Side-chain replacements in a nanobody against BolA

The target is the cell division protein BolA from Gammaproteobacteria. Its site is a helical stretch and the loop that follows, and the binder is a nanobody of 118 residues.

Target sequence: MMHNTKRIDLIRQKLQNALNPTLLEIADESYLHKGHIGAKSGAGHFALTITASQLNNLSKVAAHQLIYSALADMIPTEIHALKIKIQS

Starting nanobody: QVQLQESGGGLVQAGGSLRLSCTTSGFTSSLAFLSWFRQAPGEEREFVGRIVLIGGRTRYADSVKGRFTISRDNAKNTFYLQMNSLKTEDTAVYYCAAMDILGEKLYWGQGTQVTVSS

Predicted starting complex, target first:
């Protein structure tokens, strides 16, 4: 399991490569969830705000599918929970 | 209400096989992924494997690669963990965990005990 700053960098890199976003904000929210079963294995709760042209005109399900596909290699070992806000 | 329920645990001799099931219900949309974890007494919870529903890609912990396989029943909301060539080190409570594609949290089952005797 890697440190949170490295996880944020890797999340950013994977999303930039897959979606080329014009807005990408990533926050580590792991300290808010220490009581969850997954919190014992290390922090993995992130909040994501993203704007990207590939997400325009997609249903919410389809947009989430693209994001999860881009991050698939980090789930669930590095990302236990992901809150997604898509801004158009 | 979202629910995950594991079943199929039990006692098995080393070298044997066991298939666990995880039945999912109450999700408002498709799952993003389903994962298996395990926890032995006095140990931290350990990742076992995961299936991403889009594309069906799987990933396994090194300790179980080649012995464990995750699969899905096409007609049901049931996922399987096929455990072959079991070792005493595989003894643990096994949990499934899943996330709705539109959800923000990971849901956990209550666990099923697997005991591998020598």
């Amino acid at each position: 399991m890697m440190h949170n700053t490295k996880r944020i960098d890797l999340i950013r890199q994977k999303l930039q490569n897959a979606l080329n976003p014009t807005l990408l904000e990533i926050a580590d929210e792991s300290y808010l969830h220490k009581g969850h079963i997954g919190a014992k294995s290390g922090a993995g709760h992130f909040a994501l705000t993203i704007t990207a042209s590939q997400l325009n005109n997609l249903s919410k399900v389809a947009a989430h599918q693209l994001i999860y596909s881009a991050l698939a290699d980090m789930i669930p070992t590095e990302i236990h929970a992901l809150k997604i806000k898509i801004q158009s | 209400q979202v629910q995950l329920q594991e079943s199929g645990g039990g006692l098995v001799q080393a070298g044997g096989s066991l298939r666990l099931s995880c039945t999912t219900s109450g999700f408002t949309s498709s799952l993003a992924f389903l994962s298996w974890f395990r926890q032995a007494p006095g140990e931290e919870r350990e990742f076992v494997g995961r299936i991403v529903l889009i594309g069906g890609r799987t990933r396994y912990a090194d300790s179980v690669k080649g012995r464990f396989t995750i699969s899905r029943d096409n007609a049901k909301n049931t996922f399987y963990l096929q455990m072959n060539s079991l070792k005493t080190e595989d003894t643990a409570v096994y949990y499934c965990a899943a996330m709705d594609i539109l959800g923000e949290k990971l849901y956990w089952g209550q666990g099923t005990q697997v005991t591998v005797s020598s």

Residues are numbered sequentially along each chain, without an antibody numbering scheme. The target's helical surface presents Val61, His64, Gln65, Tyr68, Ser69, Ala72 and the acidic Asp73, and the loop adds the nonpolar Ile75 and Pro76. All structures and binding outcomes here are computed predictions, not measurements. Each variant is made from, and compared with, the best design so far, called the reference.

Incorporating R50T+L102G is predicted to reduce affinity. In the reference, Arg50 of CDR2 hydrogen-bonds to the target backbone at Ala72 and Ile75, while Leu102 of CDR3 rests against the target's Lys60, Val61 and His64. The variant has no reliably modelled pose. Threonine lacks arginine's reach and glycine has no side chain, so either replacement could be responsible.

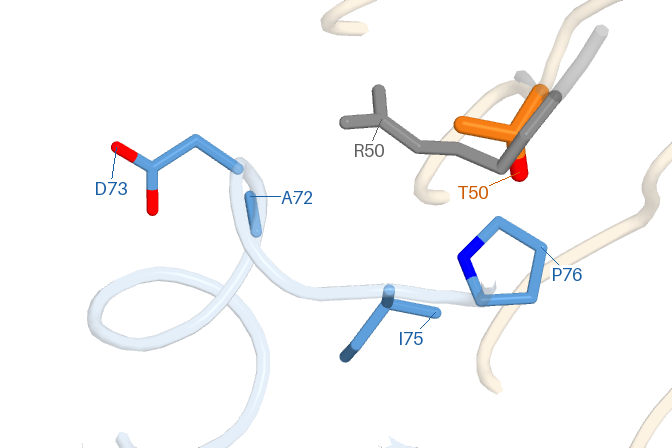
R50T beside target Ala72, Asp73, Ile75 and Pro76, with the old side chain gray, the new one orange and target residues blue. Throughout, dashed lines are the polar contacts of just the one model drawn; a bond that most other predictions lack is treated as absent in the text.

Carrying R57Y+L106Q, the binder is expected to bind less well than the reference. Arg57 of CDR2 forms a salt bridge with target Asp73, whereas Leu106 of CDR3 only grazes target His80. The variant cannot be placed with confidence. Loss of the charge pair is a plausible cause, although the replacements are not tested separately.

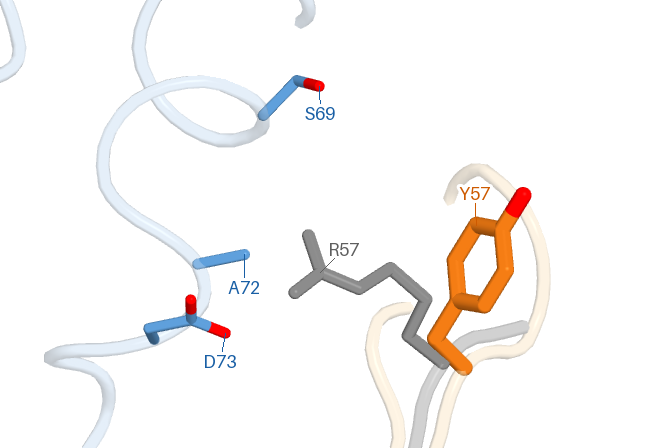
R57Y laid onto the earlier design's pose, with target Ser69, Ala72 and Asp73.

The computed binding outcome for S35D is a wash, and the reference stands. Ser35 of CDR1 lightly touches target Pro76, and aspartate finds no steady partner. The pose shifts: the binder's Phe33 and Phe47 leave Pro76, while its Val52 meets target Ile75 and Pro76, and its Arg50 bonds to the backbone of target His80. These exchanges may roughly cancel.

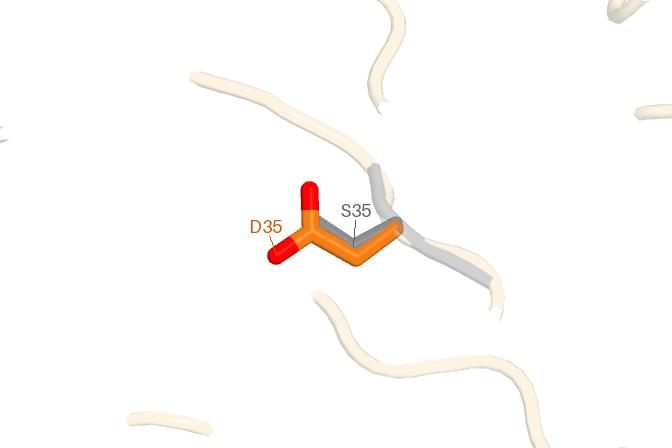
S35D with the old binder laid onto the new pose and no target residue near enough to draw.

Variant R50W is modelled as a likely looser binder than the reference. Arginine here both donates hydrogen bonds to the target backbone and lies against target Ile75 and Pro76. With tryptophan, no dependable pose emerges, perhaps because the broad, rigid ring cannot fit where a flexible chain does.

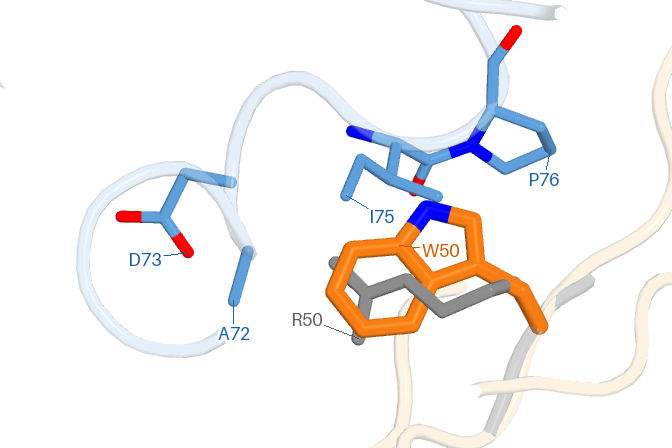
R50W laid onto the earlier design's pose, with target Ala72, Asp73, Ile75 and Pro76.

For the binder in complex with BolA, R50D is predicted to be an affinity-reducing change. The resulting geometry is uncertain, but in the reference pose aspartate would bring a negative charge toward the target's backbone carbonyls and Asp73, surroundings that probably suit arginine better.

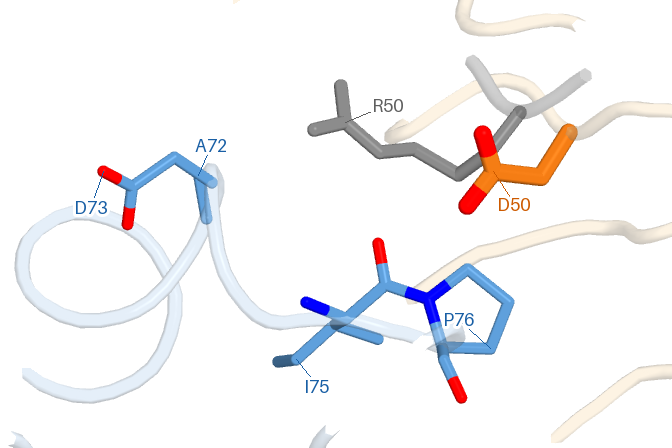
R50D near target Ala72, Asp73, Ile75 and Pro76.

Incorporating F33H+L102F is expected to lower affinity. Phe33 of CDR1 covers target Ile75 and Pro76, and the binder's Leu102 meets target Lys60, Val61 and His64 at the other end of the site. One replacement adds polarity and the other bulk, and without a trustworthy pose their effects cannot be separated.

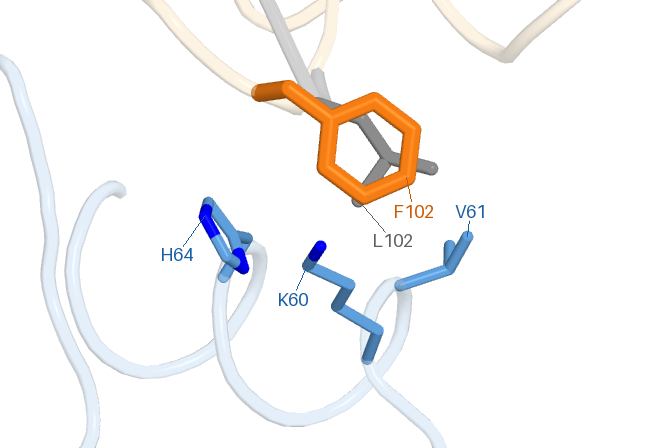
L102F beside target Lys60, Val61 and His64.

Carrying R50N, the binder is impaired in predicted binding relative to the reference, and its placement is unresolved. Asparagine can donate hydrogen bonds, but it is probably too short to reach the backbone of target Ala72 and Ile75, and it offers little nonpolar surface in exchange.

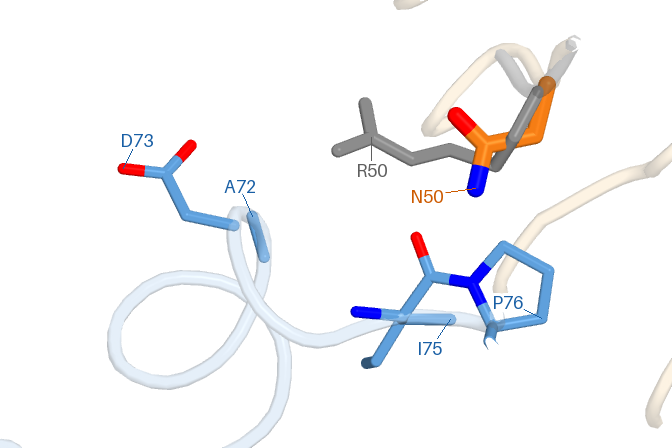
R50N laid onto the earlier design's pose, with target Ala72, Asp73, Ile75 and Pro76.

The predicted binding outcome for R50I, set against the reference, is a draw. Isoleucine gives up arginine's hydrogen bonds but stays against target Ile75, while the binder's Arg59 gains a hydrogen bond to that residue's backbone and contact with target Asp73. A moderately sized nonpolar side chain thus seems acceptable when a neighbour takes over the polar work. Arg50 is retained.

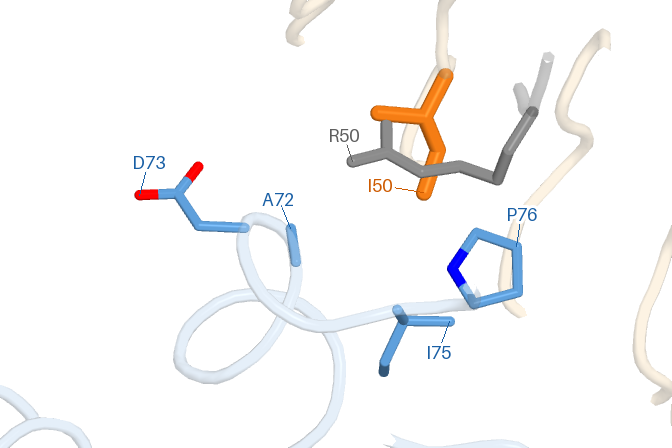
R50I with target Ala72, Asp73, Ile75 and Pro76.

Variant I101Q+L106T is computed as likely to bind more loosely than the reference. Ile101 of CDR3 sits among target Val61, His64, Gln65 and Tyr68, its backbone hydrogen-bonded to His64, while the binder's Leu106 merely brushes target His80. No convincing complex results. A polar amide may suit the first environment poorly, though the threonine could also contribute.

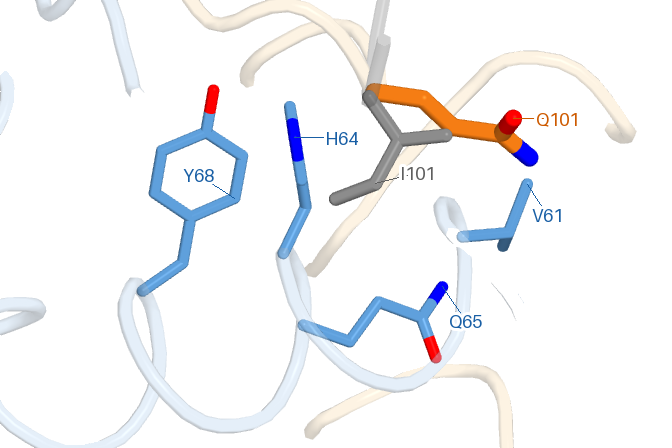
I101Q among target Val61, His64, Gln65 and Tyr68.

In the modelled complex, M99V is an affinity-neutral change, and it is not kept. Met99 of CDR3 reaches target Tyr68, whereas the shorter valine makes no lasting contact. The pose shifts, and the losses include the hydrogen bond from binder Arg50 to target Ala72. The contacts do not explain why this costs so little.

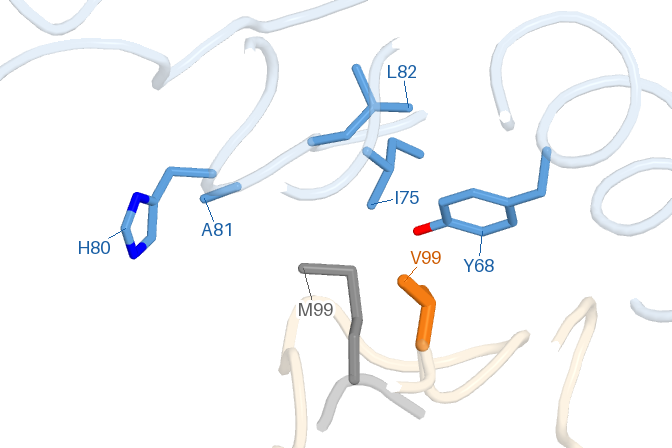
M99V with target Tyr68, Ile75, His80, Ala81 and Leu82.

Incorporating R59H is predicted to weaken binding. Arg59 of CDR2 donates a hydrogen bond to the backbone of target Asp73, and with histidine the binder has no well-defined position. Shorter and mostly uncharged, histidine is presumably a poorer partner for this acidic part of the site.

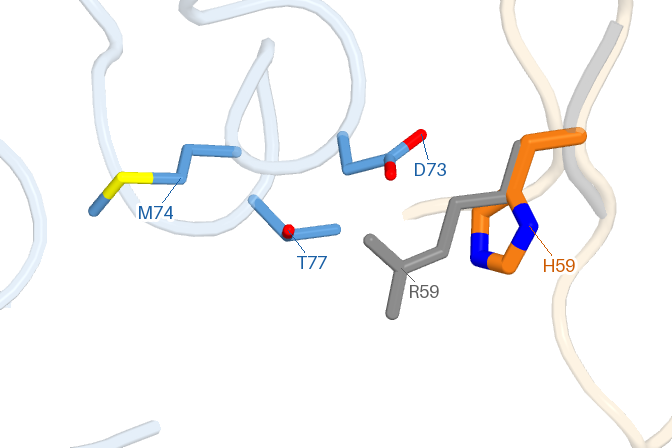
R59H laid onto the earlier design's pose, with target Asp73, Met74 and Thr77.

Carrying S30D, the binder is expected to bind more weakly than the reference. Ser30 of CDR1 makes only glancing contact with target Gln65, yet aspartate leaves the pose in doubt. So small a contact does not account for the result.

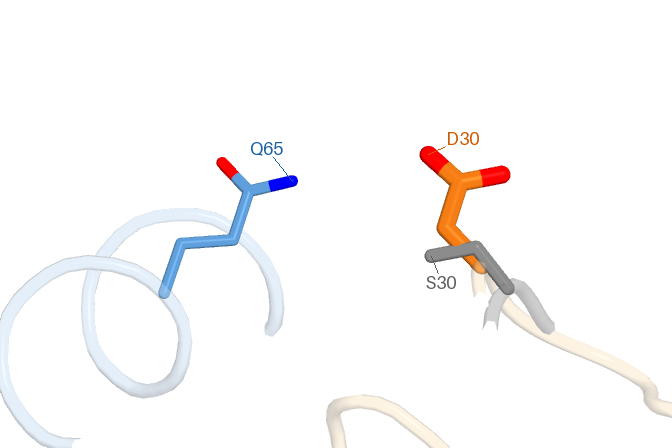
S30D beside target Gln65.

The computed binding outcome for L34V is a large gain, and this variant becomes the reference. Neither leucine nor valine at this CDR1 position holds a steady contact with the target, but the pose shifts. The backbone of binder Leu31 now hydrogen-bonds to target Gln65, and the binder's Phe33 and Arg50 settle against target Ala72. Meanwhile Phe33 leaves target Pro76, and framework Phe47 leaves target Pro76 and Thr77. Residue 34 usually points into a nanobody's core, so the smaller side chain may act indirectly, reseating CDR1 against the helix.

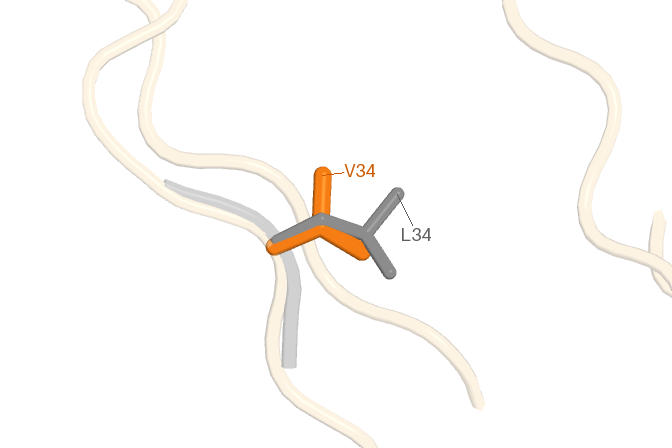
L34V with the old binder laid onto the new pose and no target residue close enough to show.

Variant F33H is predicted to bind about on par with the new reference, which stays in place. The binder's Phe33 lies against target Tyr68, Ala72 and Ile75, whereas histidine has no consistent partner. The variant adopts a different pose, so the tie does not show that histidine can do the same job.

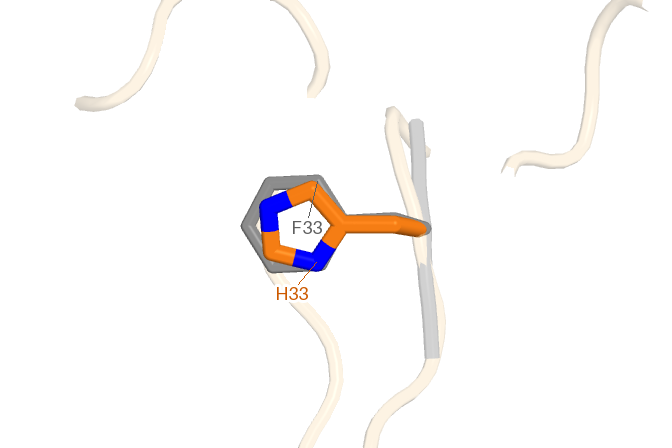
F33H with the old binder laid onto the new pose and no target residue within drawing range.

For the bound nanobody, A32T is predicted to be a strongly affinity-reducing change. Ala32 of CDR1 just skims target Gln65, Tyr68 and Ser69, and threonine yields no credible pose. Light contact need not mean spare room, and a branched side chain may prevent the loop from approaching the helix.

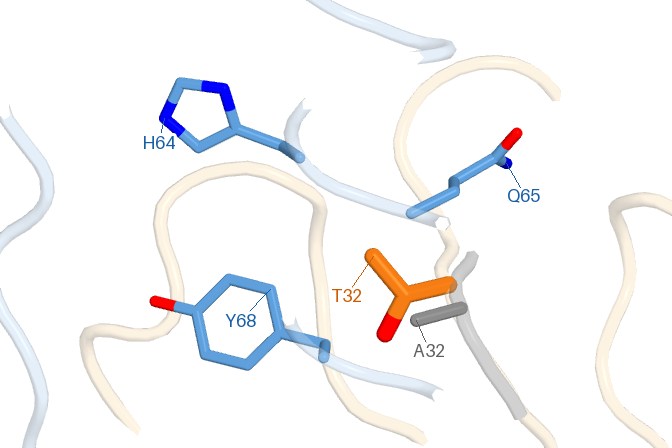
A32T beside target His64, Gln65 and Tyr68.

Incorporating I101F is expected to reduce affinity sharply. The binder's Ile101 nestles among target Val61, His64, Gln65 and Tyr68, and with phenylalanine the complex is no longer reliably modelled. Both side chains are hydrophobic, which points to size or shape as the likely difficulty.

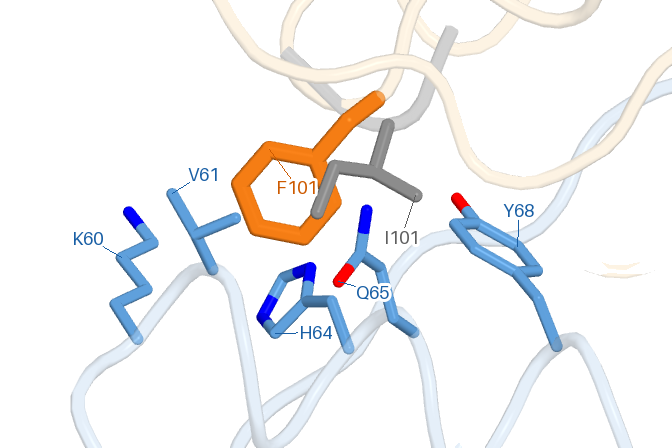
I101F with target Lys60, Val61, His64, Gln65 and Tyr68.

Carrying R50N, now alongside Val34, the binder is greatly impaired in predicted binding. In this reference, Arg50 lies against target Ala72 and forms a salt bridge with target Asp73. Asparagine again leaves the pose undetermined, probably because it supplies neither the charge and reach nor a nonpolar substitute.

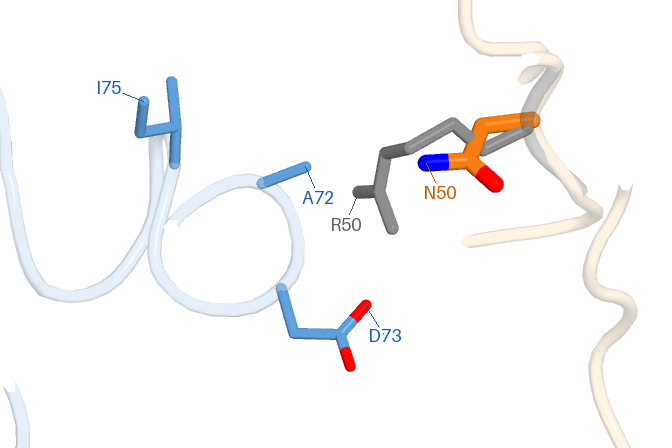
R50N laid onto the earlier design's pose, with target Ala72, Asp73 and Ile75.

The predicted binding outcome for L31Y+V52I is a gain, and both replacements pass into the reference. Tyr31 of CDR1 keeps leucine's backbone hydrogen bond to target Gln65, a bond that needs no particular side chain. In CDR2, Val52 scarcely reaches target Ser69, whereas isoleucine, one carbon larger, fits against it. The backbone of binder Ala32 also gains a hydrogen bond to Ser69. A closer fit there may explain the gain, but neither replacement can be credited alone.

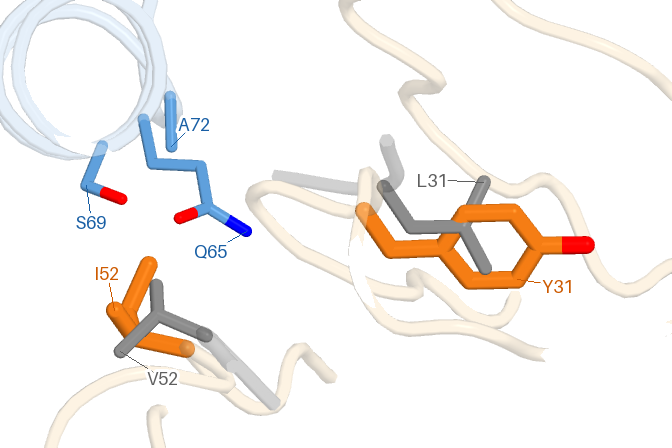
L31Y+V52I with target Gln65, Ser69 and Ala72.

Variant I101V is modelled as a likely tighter binder than the reference, and it is carried forward. Valine keeps isoleucine's contacts with target Val61, His64, Gln65 and Tyr68. The binder's Leu102 gains contact with Val61, while its Ile54 loses target Leu66. Trimming one carbon may let CDR3 sit more snugly, in keeping with the poor result for phenylalanine.

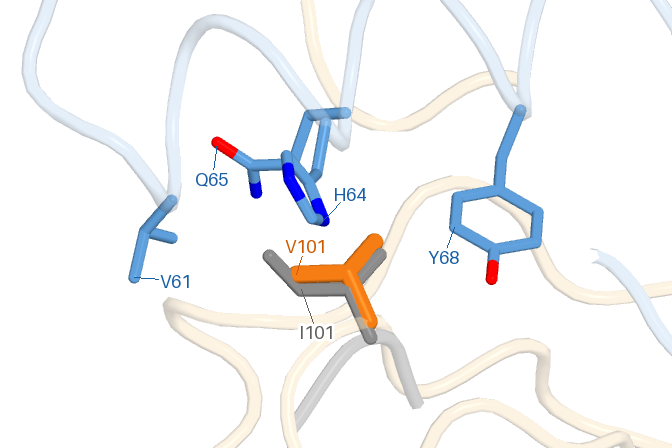
I101V among target Val61, His64, Gln65 and Tyr68.

The best design overall is L31Y+L34V+V52I+I101V. It has a confidently modelled interface and is predicted to bind far better than the starting nanobody.

Final sequence: QVQLQESGGGLVQAGGSLRLSCTTSGFTSSYAFVSWFRQAPGEEREFVGRIILIGGRTRYADSVKGRFTISRDNAKNTFYLQMNSLKTEDTAVYYCAAMDVLGEKLYWGQGTQVTVSS

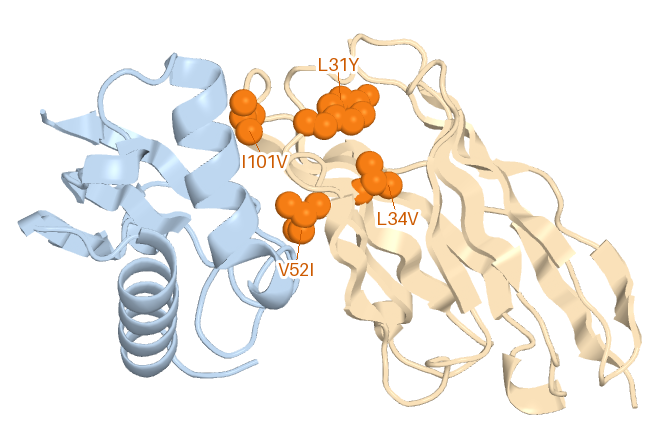
The whole final complex, with the target pale blue, the binder pale orange and side chains that differ from the start as orange spheres.

The predictions favor a binder that lies close along the BolA helix. In CDR1, the backbone at positions 29 and 31 hydrogen-bonds to target Gln65, and at position 32 to target Ser69. This arrangement appears to call for a small alanine at 32 and to benefit from valine at 34, although that valine makes no steady target contact. Tyr31 and Ile52 are favored as a pair. A compact aliphatic residue at binder position 101, valine ahead of isoleucine, suits the patch formed by target Val61, His64, Gln65 and Tyr68. The binder's Phe33 and Met99 cover target Tyr68 and Ile75, though each tolerates a replacement with a change of pose.

Near target Asp73, the predictions favor long, positively charged side chains, with the binder's Arg50 and Arg59 both forming salt bridges. Isoleucine is the only tolerated alternative tried at 50, and it is tested only in the starting design. The replacements to avoid are short polar residues or tryptophan at 50, histidine at 59, aspartate at 30, threonine at 32 and phenylalanine at 101.